# Designing a minibinder for a bacterial GFA family protein

Our target is a GFA family protein from bacteria.

Target sequence: MVTTSCHCGAVRCELAAPPETLTQCNCSICRRIGGLWAYYRPEQVKLVSEPGATLAYVWGDRFLELHTCRTCGCTTHWEPVEKEGATKMGINARMMEPAVIAGLRVRHIDGADTWEELGWSVHG

Starting binder: GPIPADFESLYHYFMDEDLDPEDMEALRRIMRQAHERGLVGQEALRFVEARLAAFRARKRRRRQ

Modelled complex:
């Protein structure tokens, strides 16, 4: 089991397994928040927070809620707006302990221009 | 050009650790098709989901 936490501890996740790789997108929203994504099925993630602990940002066609701790400002995760039947959510791996993600491969994707995979780097 | 703002969240919804470069190209093509057809919301999601799944299924058969 791997855990995530925002800086102040108000928003936490318990994950069934560590990530094997990470994804970094250069699109408008991702470059602003510094998103470093690990993807999970919702049943693999236990969100541990009080109601209202996050601000949910929804944009565009309103598929996803981007969650930010309203106390410390960390962007912790995204999940689909429609929870019933959802098969995926994203965890910002920057909220994991450094040792969990050190040395993992990072896929870089070009959401800003070509929509292609740009290549891989090693986190660390 | 950039992924349209209405499709940024859709793009991330379909990101998966298992997508290889061929899958990524297919996702891009299918999302552009959905955009060109004016599909939005759940209609766009279902369109992309079905076509990407079909593409990946054909890939698996070729590799067997």
């Amino acid at each position: 089991m791997v855990t995530t936490s925002c800086h102040c501890g108000a928003v936490r996740c318990e994950l069934a397994a560590p990530p094997e790789t990470l994804t970094q997108c250069n699109c408008s929203i991702c470059r602003r928040i510094g998103g470093l994504w690990a993807y999970y099925r919702p049943e693999q993630v236990k969100l541990v927070s009080e109601p209202g602990a996050t601000l949910a940002y929804v944009w565009g066609d309103r598929f996803l809620e981007l969650h930010t701790c309203r106390t410390c400002g960390c962007t912790t995760h995204w999940e689909p707006v429609e929870k019933e039947g959802a098969t995926k959510m994203g965890i910002n791996a920057r909220m994991m302990e450094p040792a969990v993600i050190a040395g993992l491969r990072v896929r870089h994707i070009d959401g800003a221009d070509t929509w292609e995979e740009l290549g891989w780097s090693v986190h660390g | 050009g950039p992924i349209p703002a209405d499709f940024e969240s859709l793009y991330h919804y379909f990101m998966d650790e298992d997508l290889d470069p061929e899958d990524m190209e297919a996702l891009r093509r299918i999302m552009r098709q959905a955009h060109e057809r004016g599909l939005v919301g759940q209609e766009a999601l279902r369109f992309v989901e079905a076509r990407l799944a079909a593409f990946r299924a054909r890939k698996r058969r070729r590799r067997q």

Every structure and binding outcome here is a computational prediction, not a measurement.

## The N-terminal arm and the first helix

We begin with P4A, E36D and V40R. In the binder's N-terminal arm, P4 rests on the target's W115. E36, in the second helix, has no lasting contact, and loop residue V40 grazes the target's D61. In the prediction, the trio appears beneficial to binding, so it becomes our reference. A4 reaches the target's D113 as well as W115, while D36 and R40 find no stable partner. Removing the proline may let the arm settle, but we cannot separate the mutations.

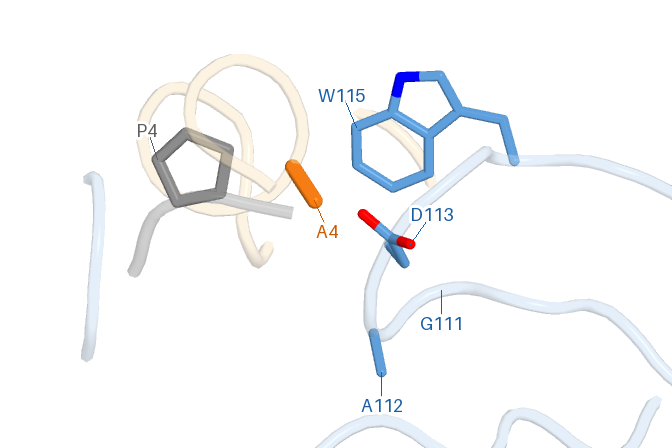
P4A beside the target's D113 and W115, with the old side chain gray, the new one orange and target residues blue. Here and below, any dashes link polar atoms that lie close in one sampled model; only those that persist from model to model count as bonds in the text.

Next come E17Y, L19Q and M24W. In the loop after the first helix, E17 hydrogen-bonds to the backbone of the target's E20 and T21, and L19's backbone bonds to its R107. M24, in the second helix, brushes the target around W115. Scored against the target, this variant shows a predicted loss in affinity. Y17 spreads over the target's T23, Y39, R107 and I109, and W24 meets W115, but Q19 loses contact and the binder's M15 leaves Y39. The new rings may be displacing useful contacts.

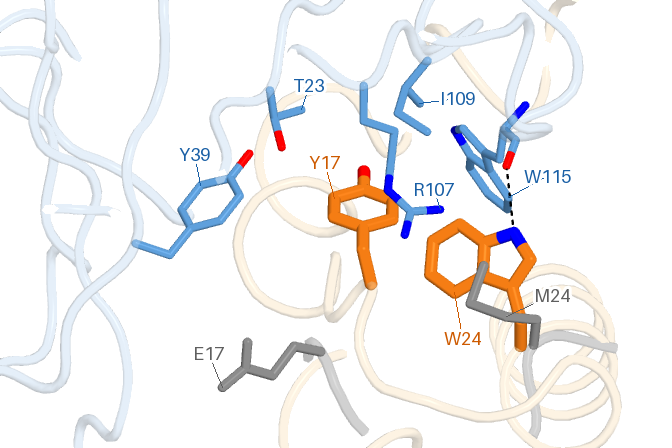
E17Y and M24W near the target's Y39, R107 and W115, with the old binder overlaid on the new pose.

Now consider F7Y, E8Q and S9H, around the start of the first helix. F7 lies on the target's W115 and E8 on its W59. S9 nestles against W59 and L64, hydrogen-bonding to D61 and the backbone of F63 and L64. The computed outcome, compared with the reference, is a loss. Y7 adds the target's D61 and Q8 shifts to C27, but H9 makes none of serine's side-chain hydrogen bonds. A ring probably fits poorly where a small hydroxyl sat.

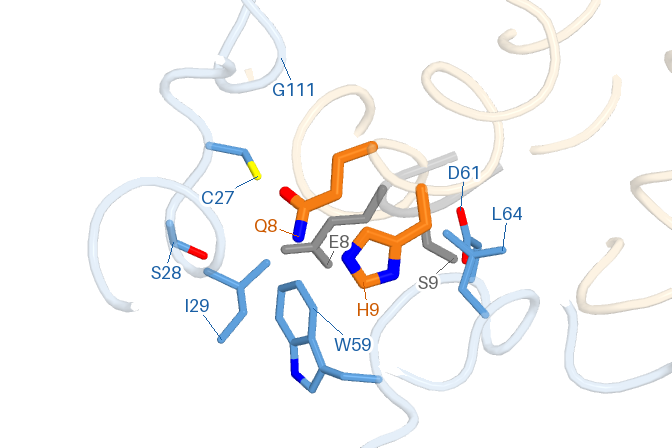
S9H and E8Q near the target's C27, W59, D61 and L64.

S9K changes that serine again, alongside H12L and D16W. H12, in the first helix, touches the target's C25 and W78, and loop residue D16 forms a salt bridge with its K88. For this binder, the combination is predicted to hinder binding severely. L12 finds the target's C30, L64 and W78, but K9 loses serine's hydrogen bonds and W16 can only lean on K88. Trading polar anchors for nonpolar contact is a plausible cause.

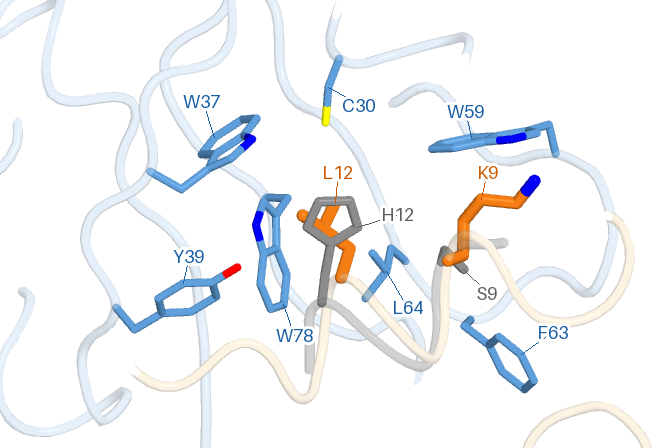
H12L and S9K among the target's C30, W59, F63, L64 and W78.

Take F7Q, E8K and R28L. F7 and the second helix's R28 both rest on the target's W115, R28 also touches its E116, and E8 lies against W59. Here the modelled consequence is that binding worsens sharply. L28 stays on W115, but Q7 leaves it, K8 swings over from W59, and the binder's A4 comes away. Losing the ring at position 7 may unsettle the whole arm.

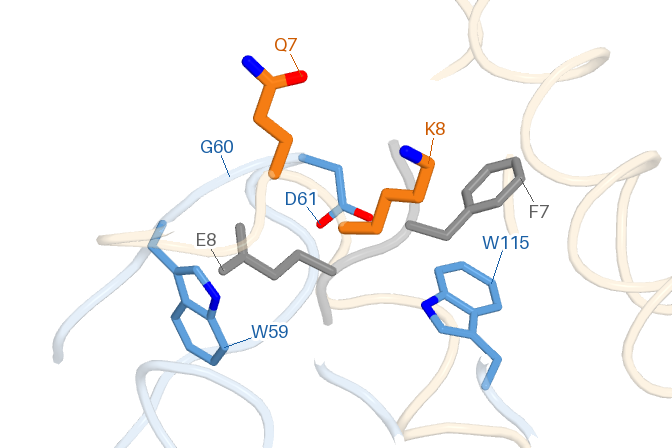
E8K and F7Q near the target's W59, D61 and W115.

We turn to F14E, E17R and E49D. F14, ending the first helix, skims the target's K88, and E49, in the third, skims T87. E17 bonds to the target's backbone at E20 and T21. This variant's predicted grip loosens. R17 forms a salt bridge with the target's E20, but E14 and D49 make no lasting contact, and the binder's D16 loses its bridge to K88. An attractive new charge pair does not guarantee a better design.

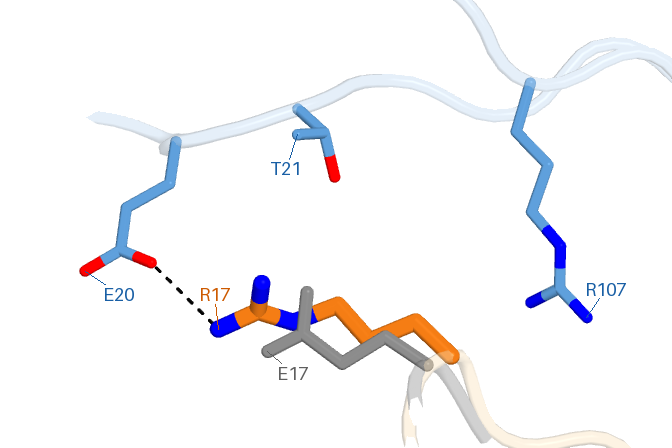
E17R near the target's E20, T21 and R107, with the old binder overlaid on the new pose.

## Around the target's W59–L64 stretch

F7Y and E8Q return, this time with L45Y in the third helix. F7 touches the target's W115, E8 its W59, and L45 its F63. This set appears beneficial to predicted binding and becomes the reference. Y7 spans the target's D61 and W115, Q8 touches C27 and hydrogen-bonds to S28 and W59, and Y45 stays on F63. A neutral amide may suit a site so near the acidic D61. The same pair lost alongside S9H, which suggests that keeping the serine, adding Y45, or both make the difference.

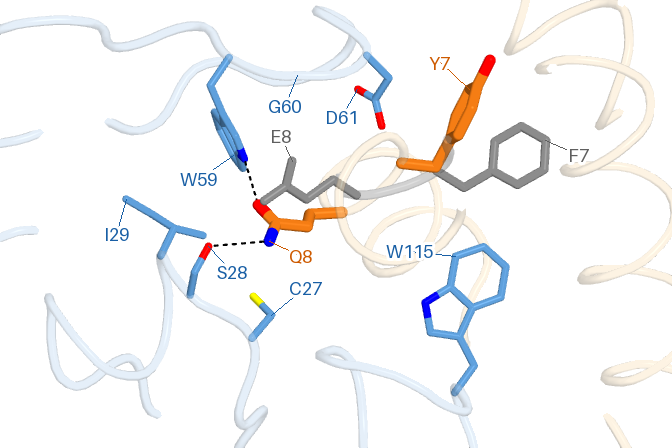
E8Q and F7Y among the target's C27, S28, W59, D61 and W115.

Next are D6Q, R32E and F55Y. D6, in the arm, makes a backbone-to-backbone hydrogen bond with the target's D61. R32 and F55, in the second and third helices, have no persistent target contact. Scored against the target, the variant shows a predicted gain in affinity, and we carry all three forward. Q6 keeps the backbone bond, and E32 and Y55 remain unengaged. Removing an acid near D61 could help, but the contacts do not explain the gain.

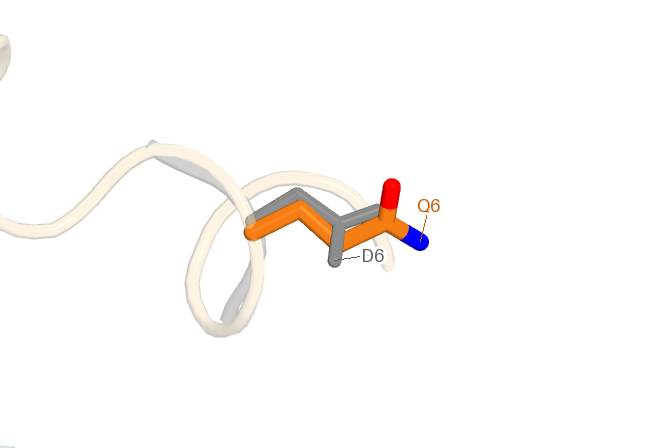
D6Q, with no target residue near enough to be drawn.

What about Q6I, R28Q and Y45F? Q6 bonds through its backbone to the target's D61, R28 lies on W115, and Y45 on F63. Against the reference, the computed binding outcome is a loss. Each replacement keeps the same partner, so the contacts leave the reason open.

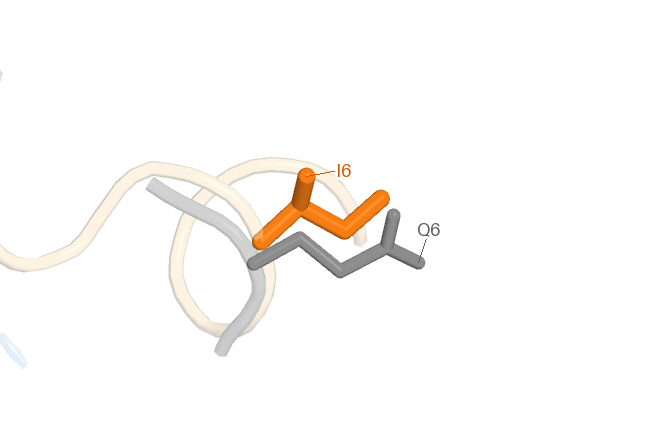
Q6I, with no target residue close enough to appear.

## The patch from F63 to K88

Now we have I3V, Y13H and E17D. I3 rests on the target's W115, and E17 now touches its T21, R107 and W120. Y13, in the first helix, fits among the target's F63, W78, P80 and K88 and hydrogen-bonds to T87. For this binder, the set is expected to hinder binding greatly. D17 forms a salt bridge with R107, but V3 only grazes W115. H13 keeps F63 and a bond to T87 while losing W78 and P80, so the smaller ring probably underfills this site.

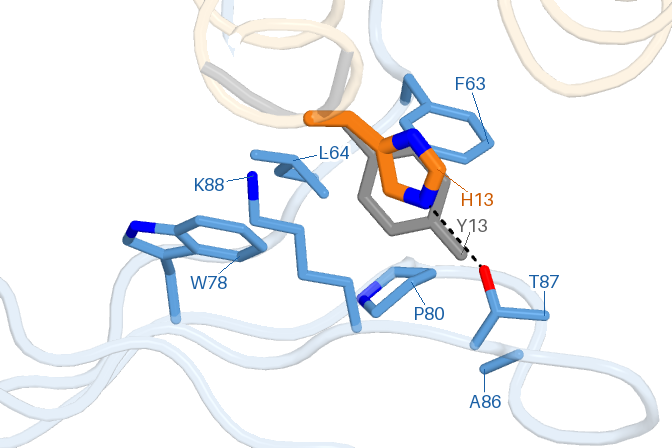
Y13H among the target's F63, W78, P80, T87 and K88.

R40K and Q42M sit where a binder loop enters the third helix. R40 by now touches the target's D61, and Q42 its E82. For this pair, the prediction is that binding holds about level, and the reference stays. K40 keeps both the positive charge and the D61 contact, while M42 adds F63 alongside E82. These peripheral positions seem to allow some latitude.

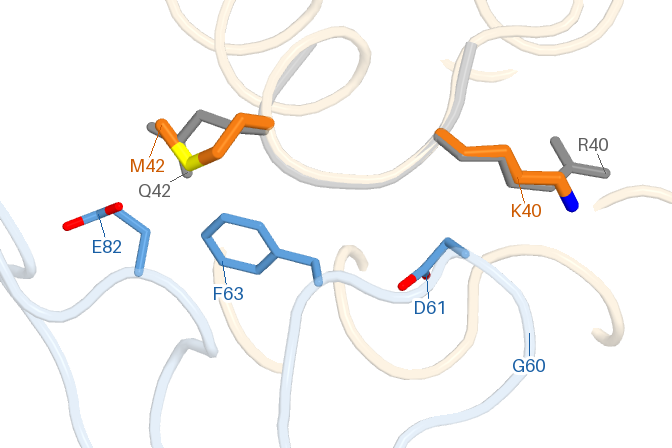
Q42M and R40K beside the target's D61, F63 and E82.

Consider L10V, Y13A and M15A. L10, in the first helix, touches the target's D61 and F63, and Y13 fills the site we just saw. Loop residue M15 covers the target's T23, Y39 and I109. The variant's modelled grip loosens a great deal. V10 keeps its partners, but A13 gives up W78, P80, T87 and the side-chain contact with K88, and A15 leaves T23 and Y39. Alanine likely leaves these surfaces uncovered, in keeping with the H13 variant.

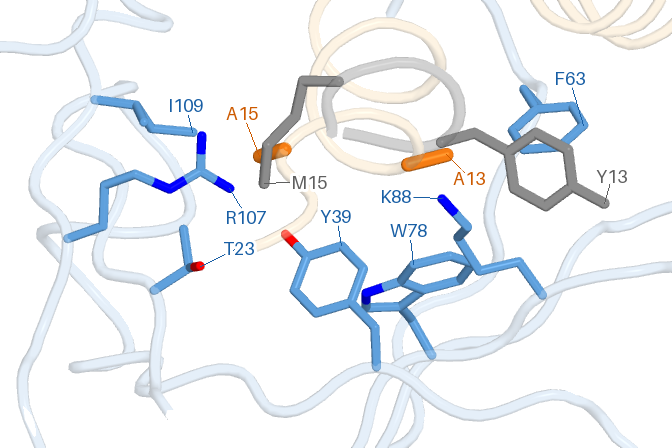
Y13A and M15A near the target's Y39, F63, W78, K88 and I109.

## The surface from R107 to W115

Back toward the N-terminus, we have I3P, A4P and Y11F. I3 and A4 both touch the target's W115, and A4 also its D113. Y11, in the first helix, lies against the target's I109, G111 and W115. In the prediction, these mutations appear strongly detrimental to binding. P3 touches T114 and W115, but P4 hardly reaches the target, F11 loses G111, and the binder's G1 loses its hydrogen bonds to D113. A run of prolines may stiffen the arm unfavorably, though the missing hydroxyl could also matter.

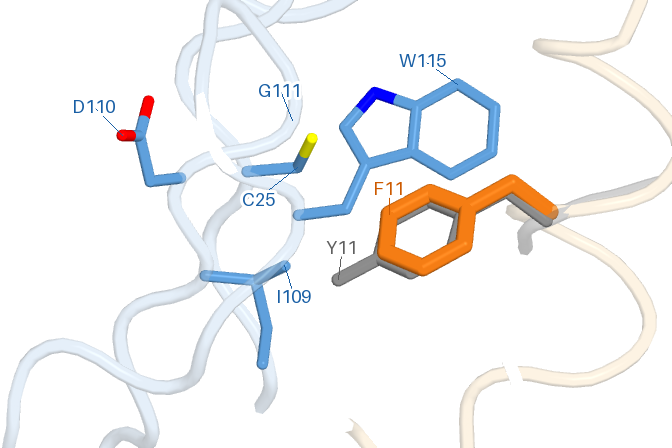
Y11F beside the target's I109, G111 and W115.

Next come G1N and E17M. G1 hydrogen-bonds through its backbone to the target's D113, and E17 touches T21, R107 and W120. Scored against the target, this variant shows essentially no change in predicted affinity, so we keep the reference. N1 still bonds to D113, while M17 has no lasting contact. Either E17's contacts are dispensable or N1 makes up for them.

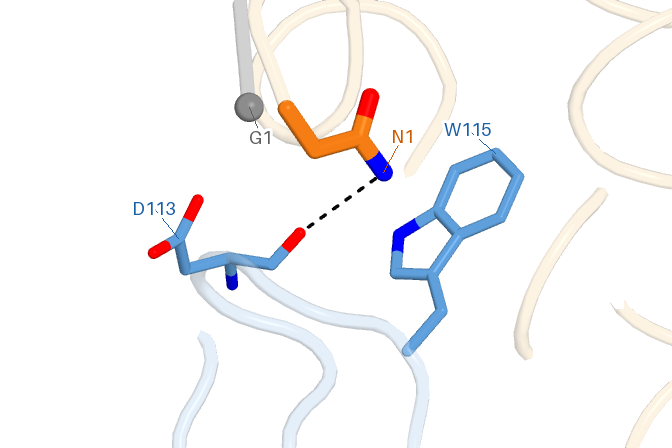
G1N next to the target's D113 and W115.

Now take M15F and R28Y. M15 covers the target's T23, Y39 and I109, and R28 rests on its W115. With the reference as our comparison, the predicted outcome is a gain, and we adopt both. F15 lies against the target's Y39, R107 and I109, keeping the backbone bond to K88. Y28 stays on W115, and the binder's L27 joins it. Flat rings plausibly suit these aromatic surfaces, though neither mutation is tested alone.

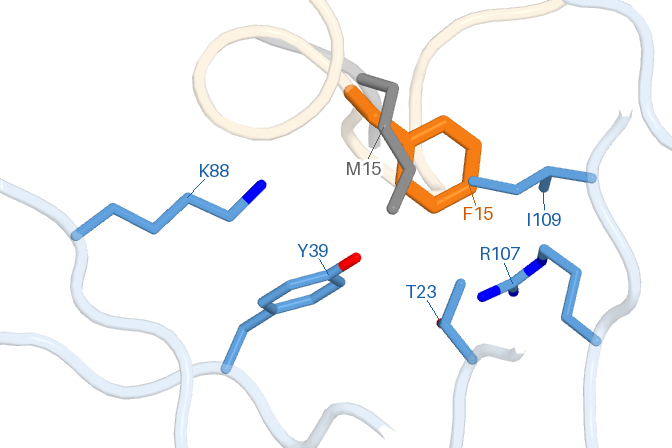
M15F among the target's T23, Y39, K88, R107 and I109.

Then come E17W and Y28W. In this reference, E17 forms a salt bridge with the target's R107, and Y28 lies on W115. For this binder, the pair is predicted to hinder binding badly. W17 finds no stable partner, and W28 adds none beyond W115. Since the M17 variant tolerates losing the acid, tryptophan's bulk at either position may be the larger problem.

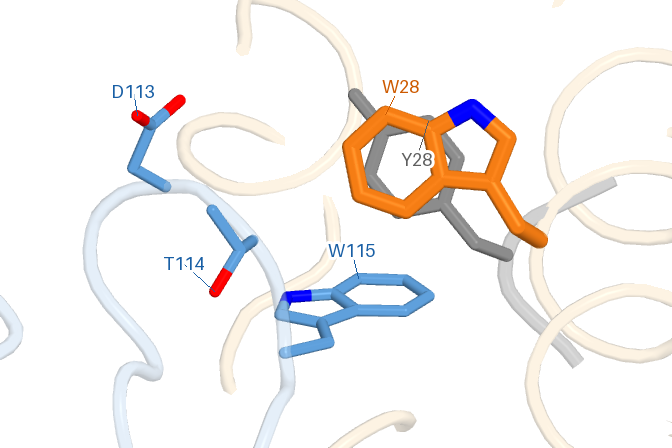
Y28W near the target's D113, T114 and W115.

## What the target wants

The best design is the M15F, R28Y variant, which also carries P4A, D6Q, F7Y, E8Q, R32E, E36D, V40R, L45Y and F55Y. It is predicted to bind far better than the starting design, with a confidently modelled interface.

Its sequence: GPIAAQYQSLYHYFFDEDLDPEDMEALYRIMEQAHDRGLRGQEAYRFVEARLAAYRARKRRRRQ

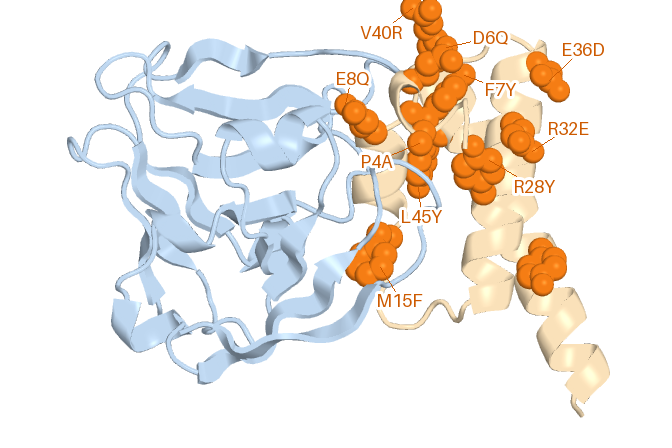
The final complex, with the target pale blue, the binder pale orange and side chains that differ from the start as orange spheres.

The predictions favor an interface carried by binder positions 7 to 15. Against the target's W59–L64 stretch, they favor a neutral amide at 8 and a small hydroxyl at 9, with L10 and Y45 on the target's F63. Binder H12 meets the target's C25, C30 and W78. Position 13 calls for a large ring able to reach W78 and P80 and bond to T87, and position 15 for a large hydrophobe over Y39 and I109.

Around the target's W115, the predictions favor tyrosines at binder positions 7, 11 and 28, supported by A4, L27 and M31, with the arm free to bond to the target's D113. Binder positions 1, 40 and 42 look more forgiving.

They argue against enlarging S9, shrinking the side chains at 13 or 15, removing the ring at 7, adding prolines to the arm, and placing a bulky aromatic at 17. Because the mutations come in groups, these preferences are inferences about each position.